Client: The target is an ABC transporter domain-containing protein, with this sequence: MVFQGFNLLSRRTVYGNVALPLEIAGVAKAEIPARVERLLALVGLEHLRDRYPSQISGGQKQRVGIARALANNPDVLLSDEATSALDPETTHNILALLRDINRKTGVTVVMITHQMEVVRERA

The starting minibinder is: MREEALRRLLEFLLRLYEEARRRGRFEISSSENARVYVDPNHASISAEGDDPATITVRVDGRQVNEIFIFGPDFEVELRRQ

Modelled complex:
Amino acid sequence: MVFQGFNLLSRRTVYGNVALPLEIAGVAKAEIPARVERLLALVGLEHLRDRYPSQISGGQKQRVGIARALANNPDVLLSDEATSALDPETTHNILALLRDINRKTGVTVVMITHQMEVVRERA
Amino acid sequence: MREEALRRLLEFLLRLYEEARRRGRFEISSSENARVYVDPNHASISAEGDDPATITVRVDGRQVNEIFIFGPDFEVELRRQ
């Protein structure tokens, strides 16, 4: 089980953040690029690989965190506050991504939000 | 292990229940495909079907958490001594 957050390392690129768990686990240096590229494709960030966390949106940071959490093939992904700082459209897109990851990989995904219910007044 | 992760979620719900009841009325509900239960010593979650299980936590009528569980059917429970 892996806890997902978006406390990204500011001194690493998107690629570097996703590669880190593989490096720590001792994955062969020659294998890391292909695995990171697949993870970035899974979360739709292929063309942002050389960007730093300061250069991407909150929703994109969440996707990097998801990819990083998936790097060592966990059986459960736990995502806490993944949508707490995001607008509704970005929140919808992250939920759709997590559903897609579950469908494609079979990983059980648990997502916890800390959003207050927005009550729209009518008339 | 999936079951262990879901039990950690139940631990989170128990802690949230204990903290929240000091401040107001704690309410928990779920989507129709799921069942959820929490009291001071016990928590359980089960869900069926292909749709995500959704759990909603309210304190004094205000939603403070929403939890989505994507995965196959499951049933887990946690009891404290």

Consultant: All structures and binding effects here are model predictions, so experiments might show something different.

Client: What happens with R8A+F68V?

Consultant: Computed binding stays about level, so the starting design is kept. On the binder's first helix, A8 still rests against target M1, as R8 does. On its fifth strand, V68 keeps the backbone hydrogen bond to target M111 but loses the ring's contact with L95, apparently at little cost.

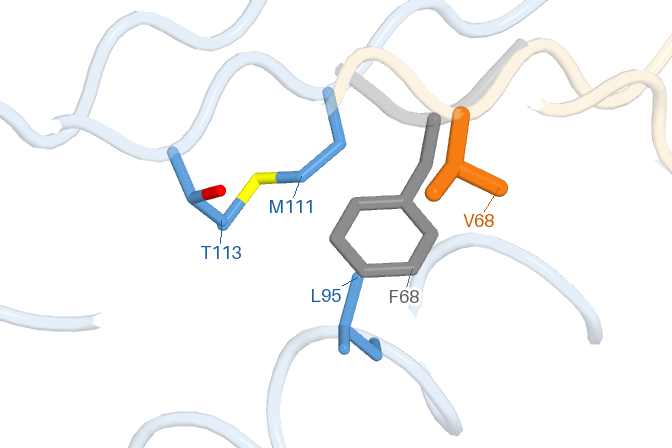
F68V near target L95, M111 and T113, with the old side chain gray, the new one orange and target residues blue. Dashes in these pictures mark polar contacts in a single prediction; only those that persist from model to model count as bonds in the text.

Client: And F12L+F68D?

Consultant: Again, computed binding is essentially unchanged, and neither mutation is kept. Helix residue F12 lies against target I112, whereas the smaller leucine only grazes L78, D80 and I112. D68 retains both the L95 contact and the M111 backbone bond, which needs no particular side chain.

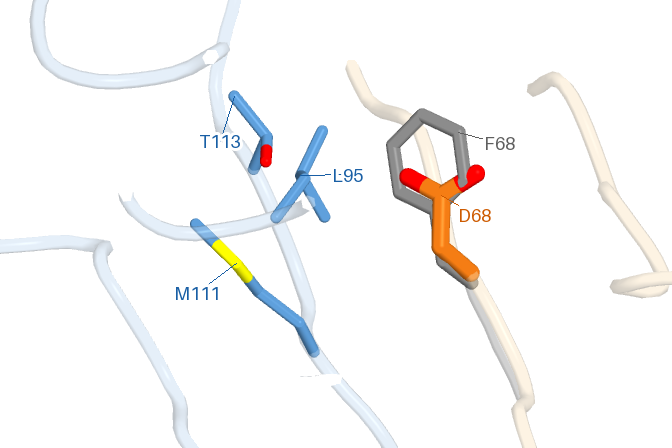
F68D beside target L95, M111 and T113.

Client: How does L6I+I67V fare?

Consultant: Computed binding goes down, and the variant has no reliable predicted placement on the target. Beforehand, helix residue L6 brushes target V110 and strand residue I67 sits against I112. Shortening I67 may weaken that hydrophobic contact, or a beta-branched residue at 6 may unsettle the helix.

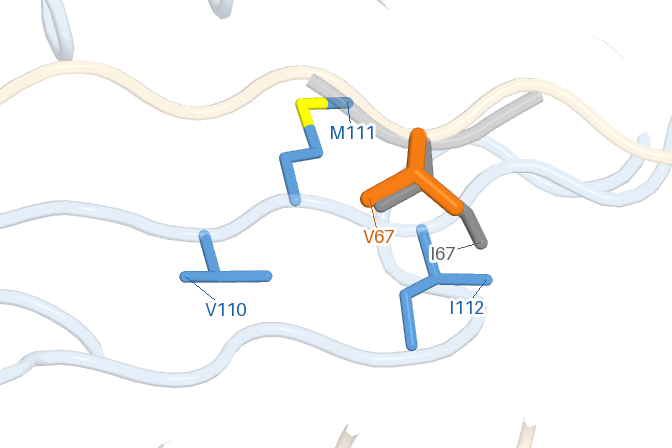
I67V with target V110, M111 and I112.

Client: What about Q63E+F68Y?

Consultant: Computed binding goes up, making this the best design so far. Y68 keeps the L95 contact and M111 backbone bond while adding a hydroxyl. On the same strand, E63 skims target Q115 but no longer M116, and binder R62 gains a salt bridge to target E117. That charge pair may help, though neither mutation can be credited alone.

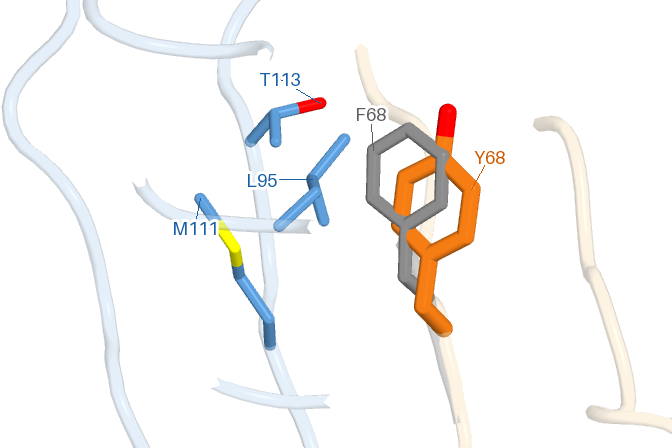
F68Y next to target L95, M111 and T113.

Client: What does M1S+R2P do on that background?

Consultant: It sends computed binding up, and both mutations carry forward. At the binder's N-terminus, S1 lightly touches target D75 and V76, where methionine grazes M1 and D75. P2 gives up arginine's V76 contact and T108 hydrogen bond to nestle against D75 and T108. Binder Y68 gains contact with target T113, while binder A5 loses target M1 and the R62 salt bridge disappears. Compact residues may fit this end better.

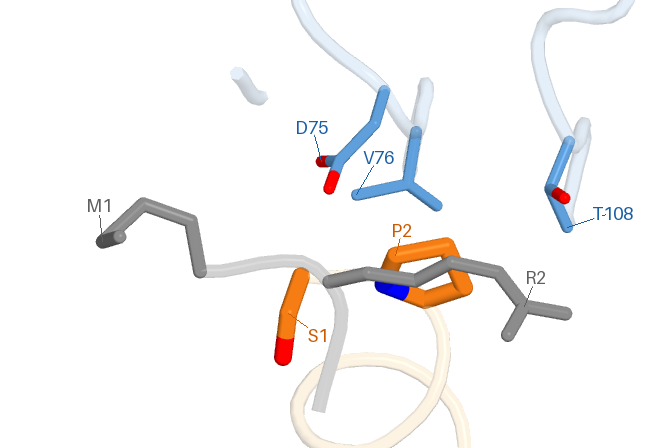
M1S+R2P near target D75, V76 and T108.

Client: And changing that proline, with P2V?

Consultant: Computed binding goes up, and V2 joins the best design so far. Valine meets the same target residues, D75 and T108. This mutation alone accounts for the gain, perhaps because its branched side chain fits more snugly or frees the backbone from proline's constraint.

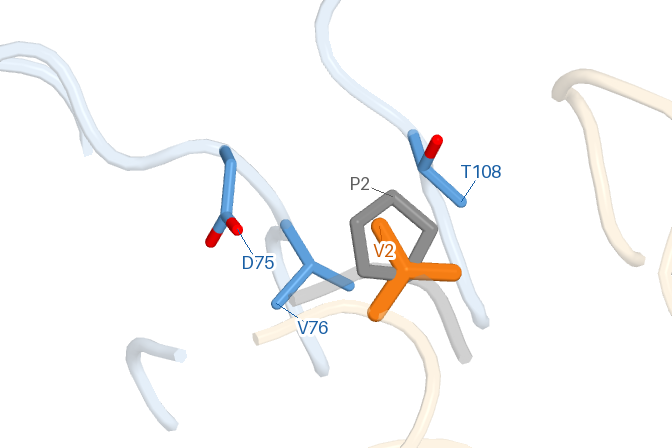
P2V against target D75, V76 and T108.

Client: What comes of E63Y+I69L?

Consultant: Down goes computed binding, so both are discarded. Binder position 63 lies against target Q115 before and after, as does position 69 against V110, so the contacts leave the drop unexplained. Leucine generally suits strands less well than isoleucine, which could contribute.

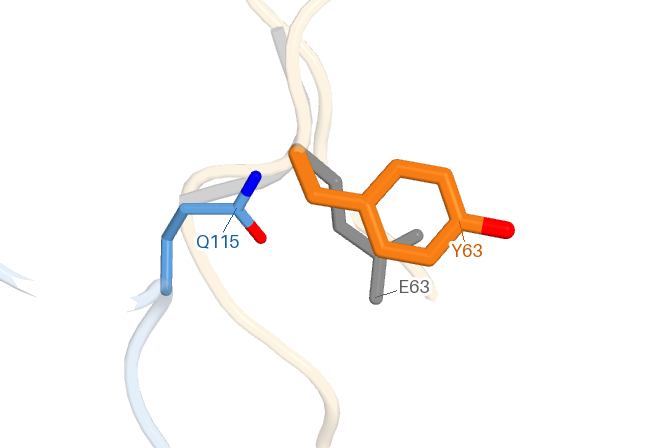
E63Y beside target Q115.

Client: How about R23L+I69Y?

Consultant: Computed binding holds roughly steady, and the best design so far stands. Helix residue R23 has no lasting target contact, while L23 reaches V118. Y69 keeps target V110 and adds T108, but binder F70 loses L95. The strand seems to have room for a ring at 69, with no net benefit in this pairing.

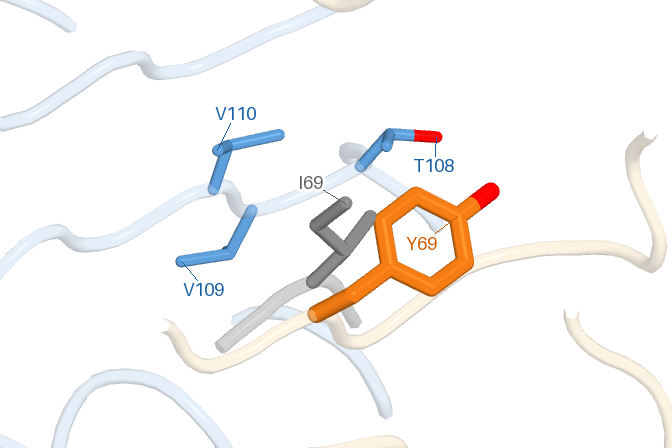
I69Y alongside target T108, V109 and V110.

Client: What is the result of V2H+I67W?

Consultant: Computed binding goes down sharply, and where the binder sits becomes uncertain. V2 against target D75 and T108, and I67 against I112, both give way to larger rings. Crowding is plausible at either site, but there are no dependable new contacts to confirm it.

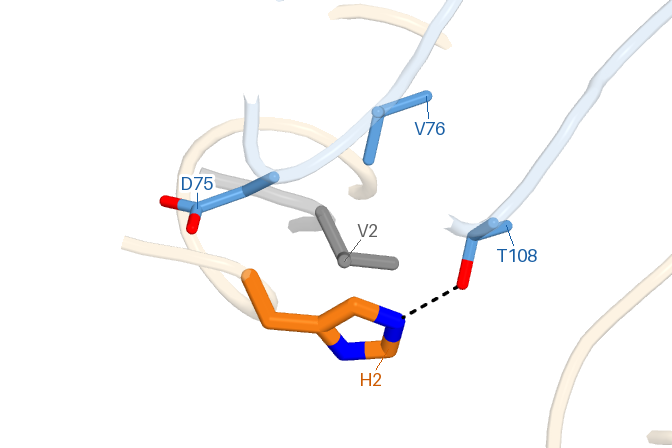
V2H near target D75, V76 and T108.

Client: And I67L+F70L?

Consultant: This takes computed binding down a long way. L67 still meets target I112. At the end of the strand, F70 lies across target helix residues L95, L98, R99 and N102, and both touches V109 and bonds to its backbone. L70 keeps everything except L95. Leucine may fill that broad site poorly, though the change at 67 could also be responsible.

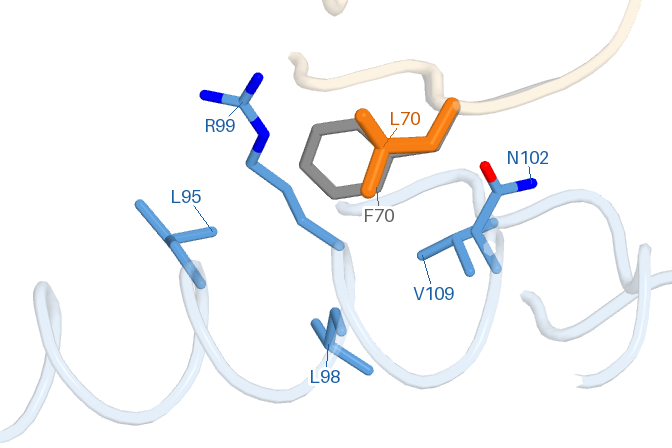
F70L among target L95, L98, R99, N102 and V109.

Client: What if the pair is P52N+F70L?

Consultant: Computed binding again goes down steeply. L70 once more misses target L95, and in a binder loop, N52 only brushes R99, where proline rests against it. Two large drops cast suspicion on F70L, although neither variant isolates it.

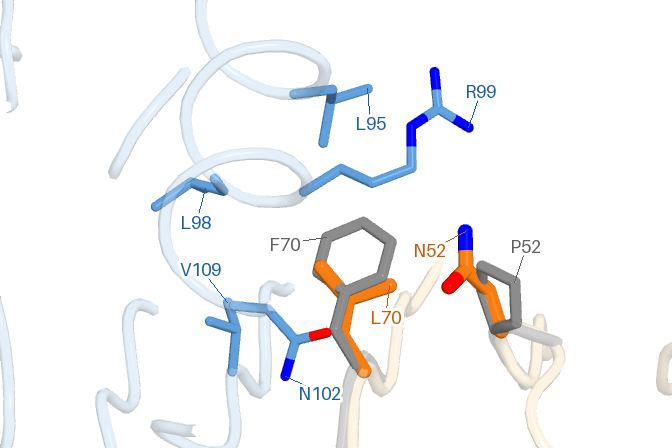
P52N+F70L with target L95, L98, R99, N102 and V109.

Client: What does N65R+I67L give?

Consultant: A large change, with computed binding going down. Strand residue N65 hydrogen-bonds to the backbone of target T113. Arginine trades that for a hydrogen bond and contact with H114, while L67 stays on I112. Asparagine's short amide may secure the strand better, but I67L also appears in an earlier large drop, so the cause is ambiguous.

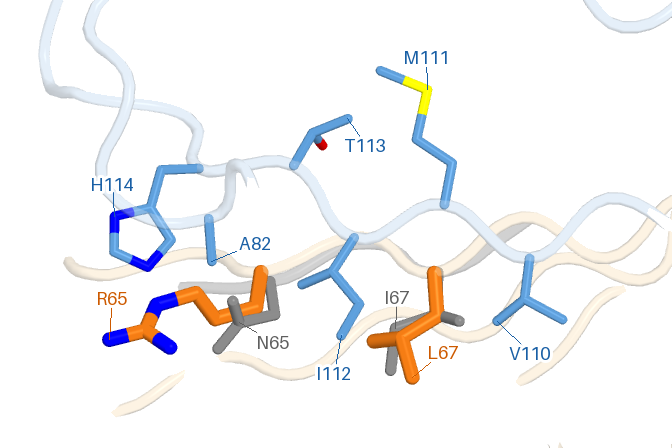
N65R+I67L near target A82, V110, M111, I112, T113 and H114.

Client: And L6H by itself?

Consultant: Computed binding goes down. Binder L6 makes only glancing contact with target V110, and histidine has no steady target contact at all. Given how little is lost, I suspect leucine also supports the binder's own fold, which would fit the earlier drop involving L6I.

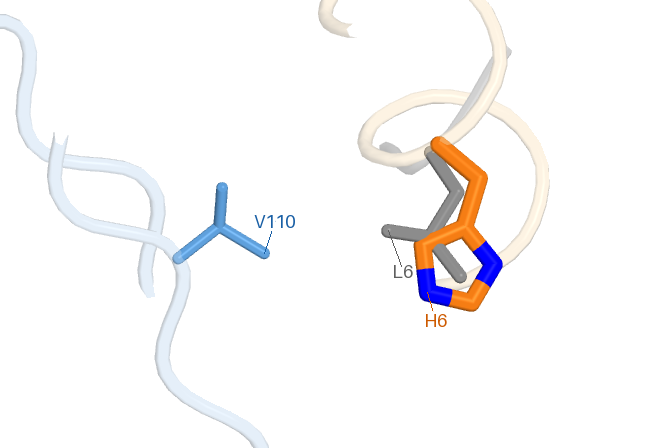
L6H near target V110.

Client: Where does S1T+I69L land?

Consultant: With this pair, computed binding goes down markedly. Binder T1 still skims target D75 and V76 but not M1, and L69 remains on V110. Such small contact changes hardly explain the result. Both variants containing I69L fall, but the extra methyl at position 1 could matter too.

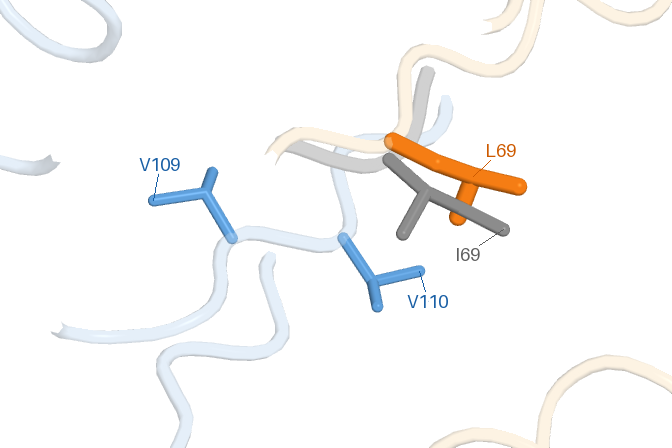
I69L beside target V109 and V110.

Client: What happens with A5Y?

Consultant: Computed binding goes down. Helix residue A5 sits against target V76, and tyrosine extends this to target V2 and L78. Meanwhile, binder F12 loses target I112. The bulky ring may prop the helix away from the surface, gaining local contact at the expense of packing farther along.

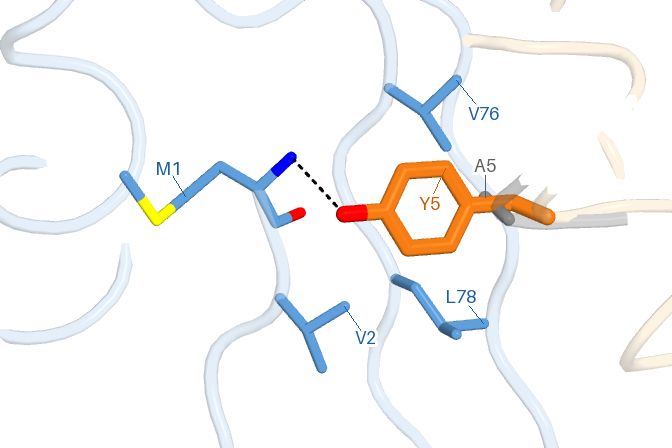
A5Y among target M1, V2, V76 and L78.

Client: And P52E+F70M?

Consultant: Computed binding goes up, and this becomes the best design so far. E52 keeps proline's contact with target R99 and adds a salt bridge to it. M70 retains L98, R99, N102 and V109, including the backbone bond, and binder F12 gains target H114. Methionine misses L95 just as leucine does, so that loss alone is unlikely to explain the F70L variants. The charge pair, methionine's flexibility, or both may drive the gain.

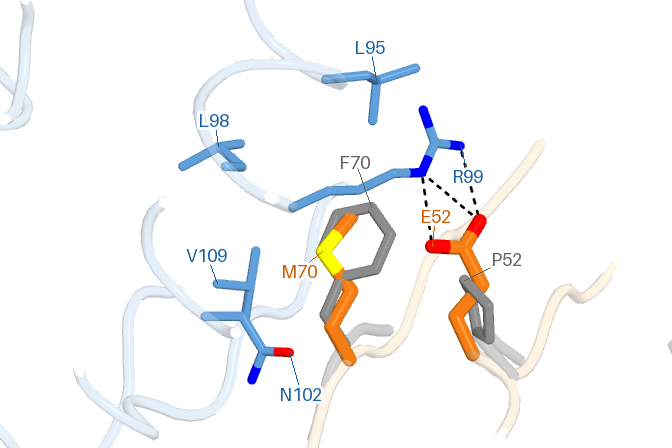
P52E+F70M with target L95, L98, R99, N102 and V109.

Client: What about R15L+G71R?

Consultant: There is no appreciable shift in computed binding, so neither is adopted. Helix position 15 has no steady target contact either way. In the loop after the strand, G71 grazes target N102 and T108, whereas R71 lies against T108 and hydrogen-bonds to it. Binder M70 gains a backbone bond to N102, but I69 loses V110, so the changes may cancel.

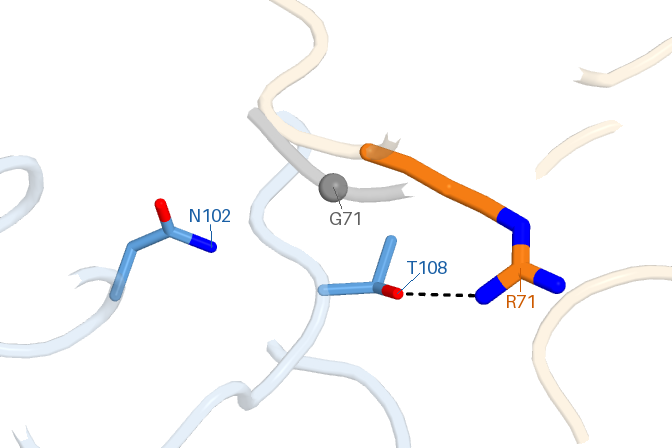
G71R near target N102 and T108.

Client: And S1Y?

Consultant: Computed binding goes down substantially. Like serine, tyrosine only brushes target D75 and V76, but it loses the light touch on target M1, and binder F12 loses H114. A large terminal residue may shift the helix, consistent with the methionine and threonine versions also faring worse than their serine counterparts, albeit alongside other mutations.

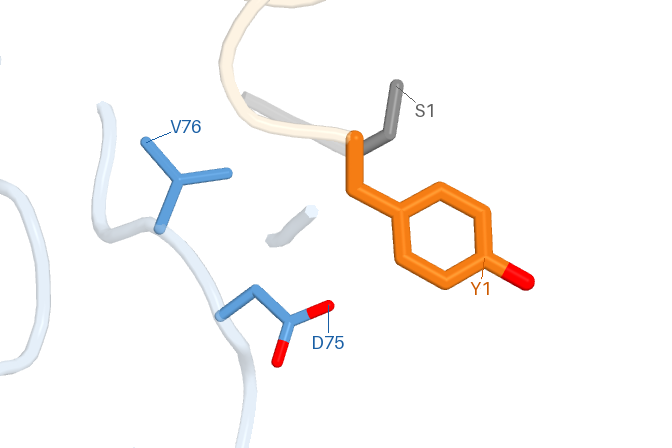
S1Y beside target D75 and V76.

Client: Which design is best overall?

Consultant: The one carrying M1S+R2V+P52E+Q63E+F68Y+F70M. Its computed binding is far above the starting design's, and its interface is predicted with confidence. The sequence is: SVEEALRRLLEFLLRLYEEARRRGRFEISSSENARVYVDPNHASISAEGDDEATITVRVDGREVNEIYIMGPDFEVELRRQ

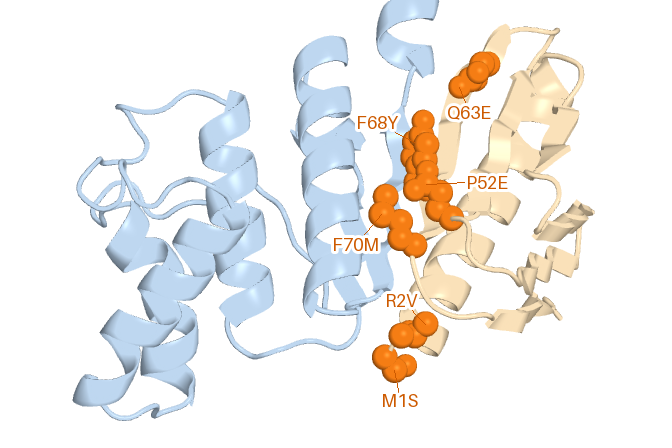
The whole final complex, with the target pale blue, the binder pale orange and side chains that differ from the start as orange spheres.

Client: So what does this target want from a binder?

Consultant: The predictions favor a strand paired along the target's own, with backbone hydrogen bonds from binder V64, E66, Y68 and M70 to target Q115, T113, M111 and V109, respectively. Short polar side chains suit one end, with E63 bonding to target Q115 and N65 to T113 and H114. Isoleucines at 67 and 69 cover hydrophobic target I112 and V110. Position 68 is tolerant, with tyrosine in the best design. Flexible, hydrophobic methionine at 70, facing target L98, R99 and N102, is favored together with an acidic residue at 52 opposite R99.

On the binder's first helix and its tip, the predictions favor small residues at 1 and 5, valine at 2 against target D75 and T108, leucine at 6, and hydrophobic L9 and F12 over target I112. They argue against rings at 1 or 5 and histidine at 6. Leucine at 69 or 70, arginine at 65, histidine at 2 and replacing I67 also look unfavorable, though that evidence comes only from paired mutations.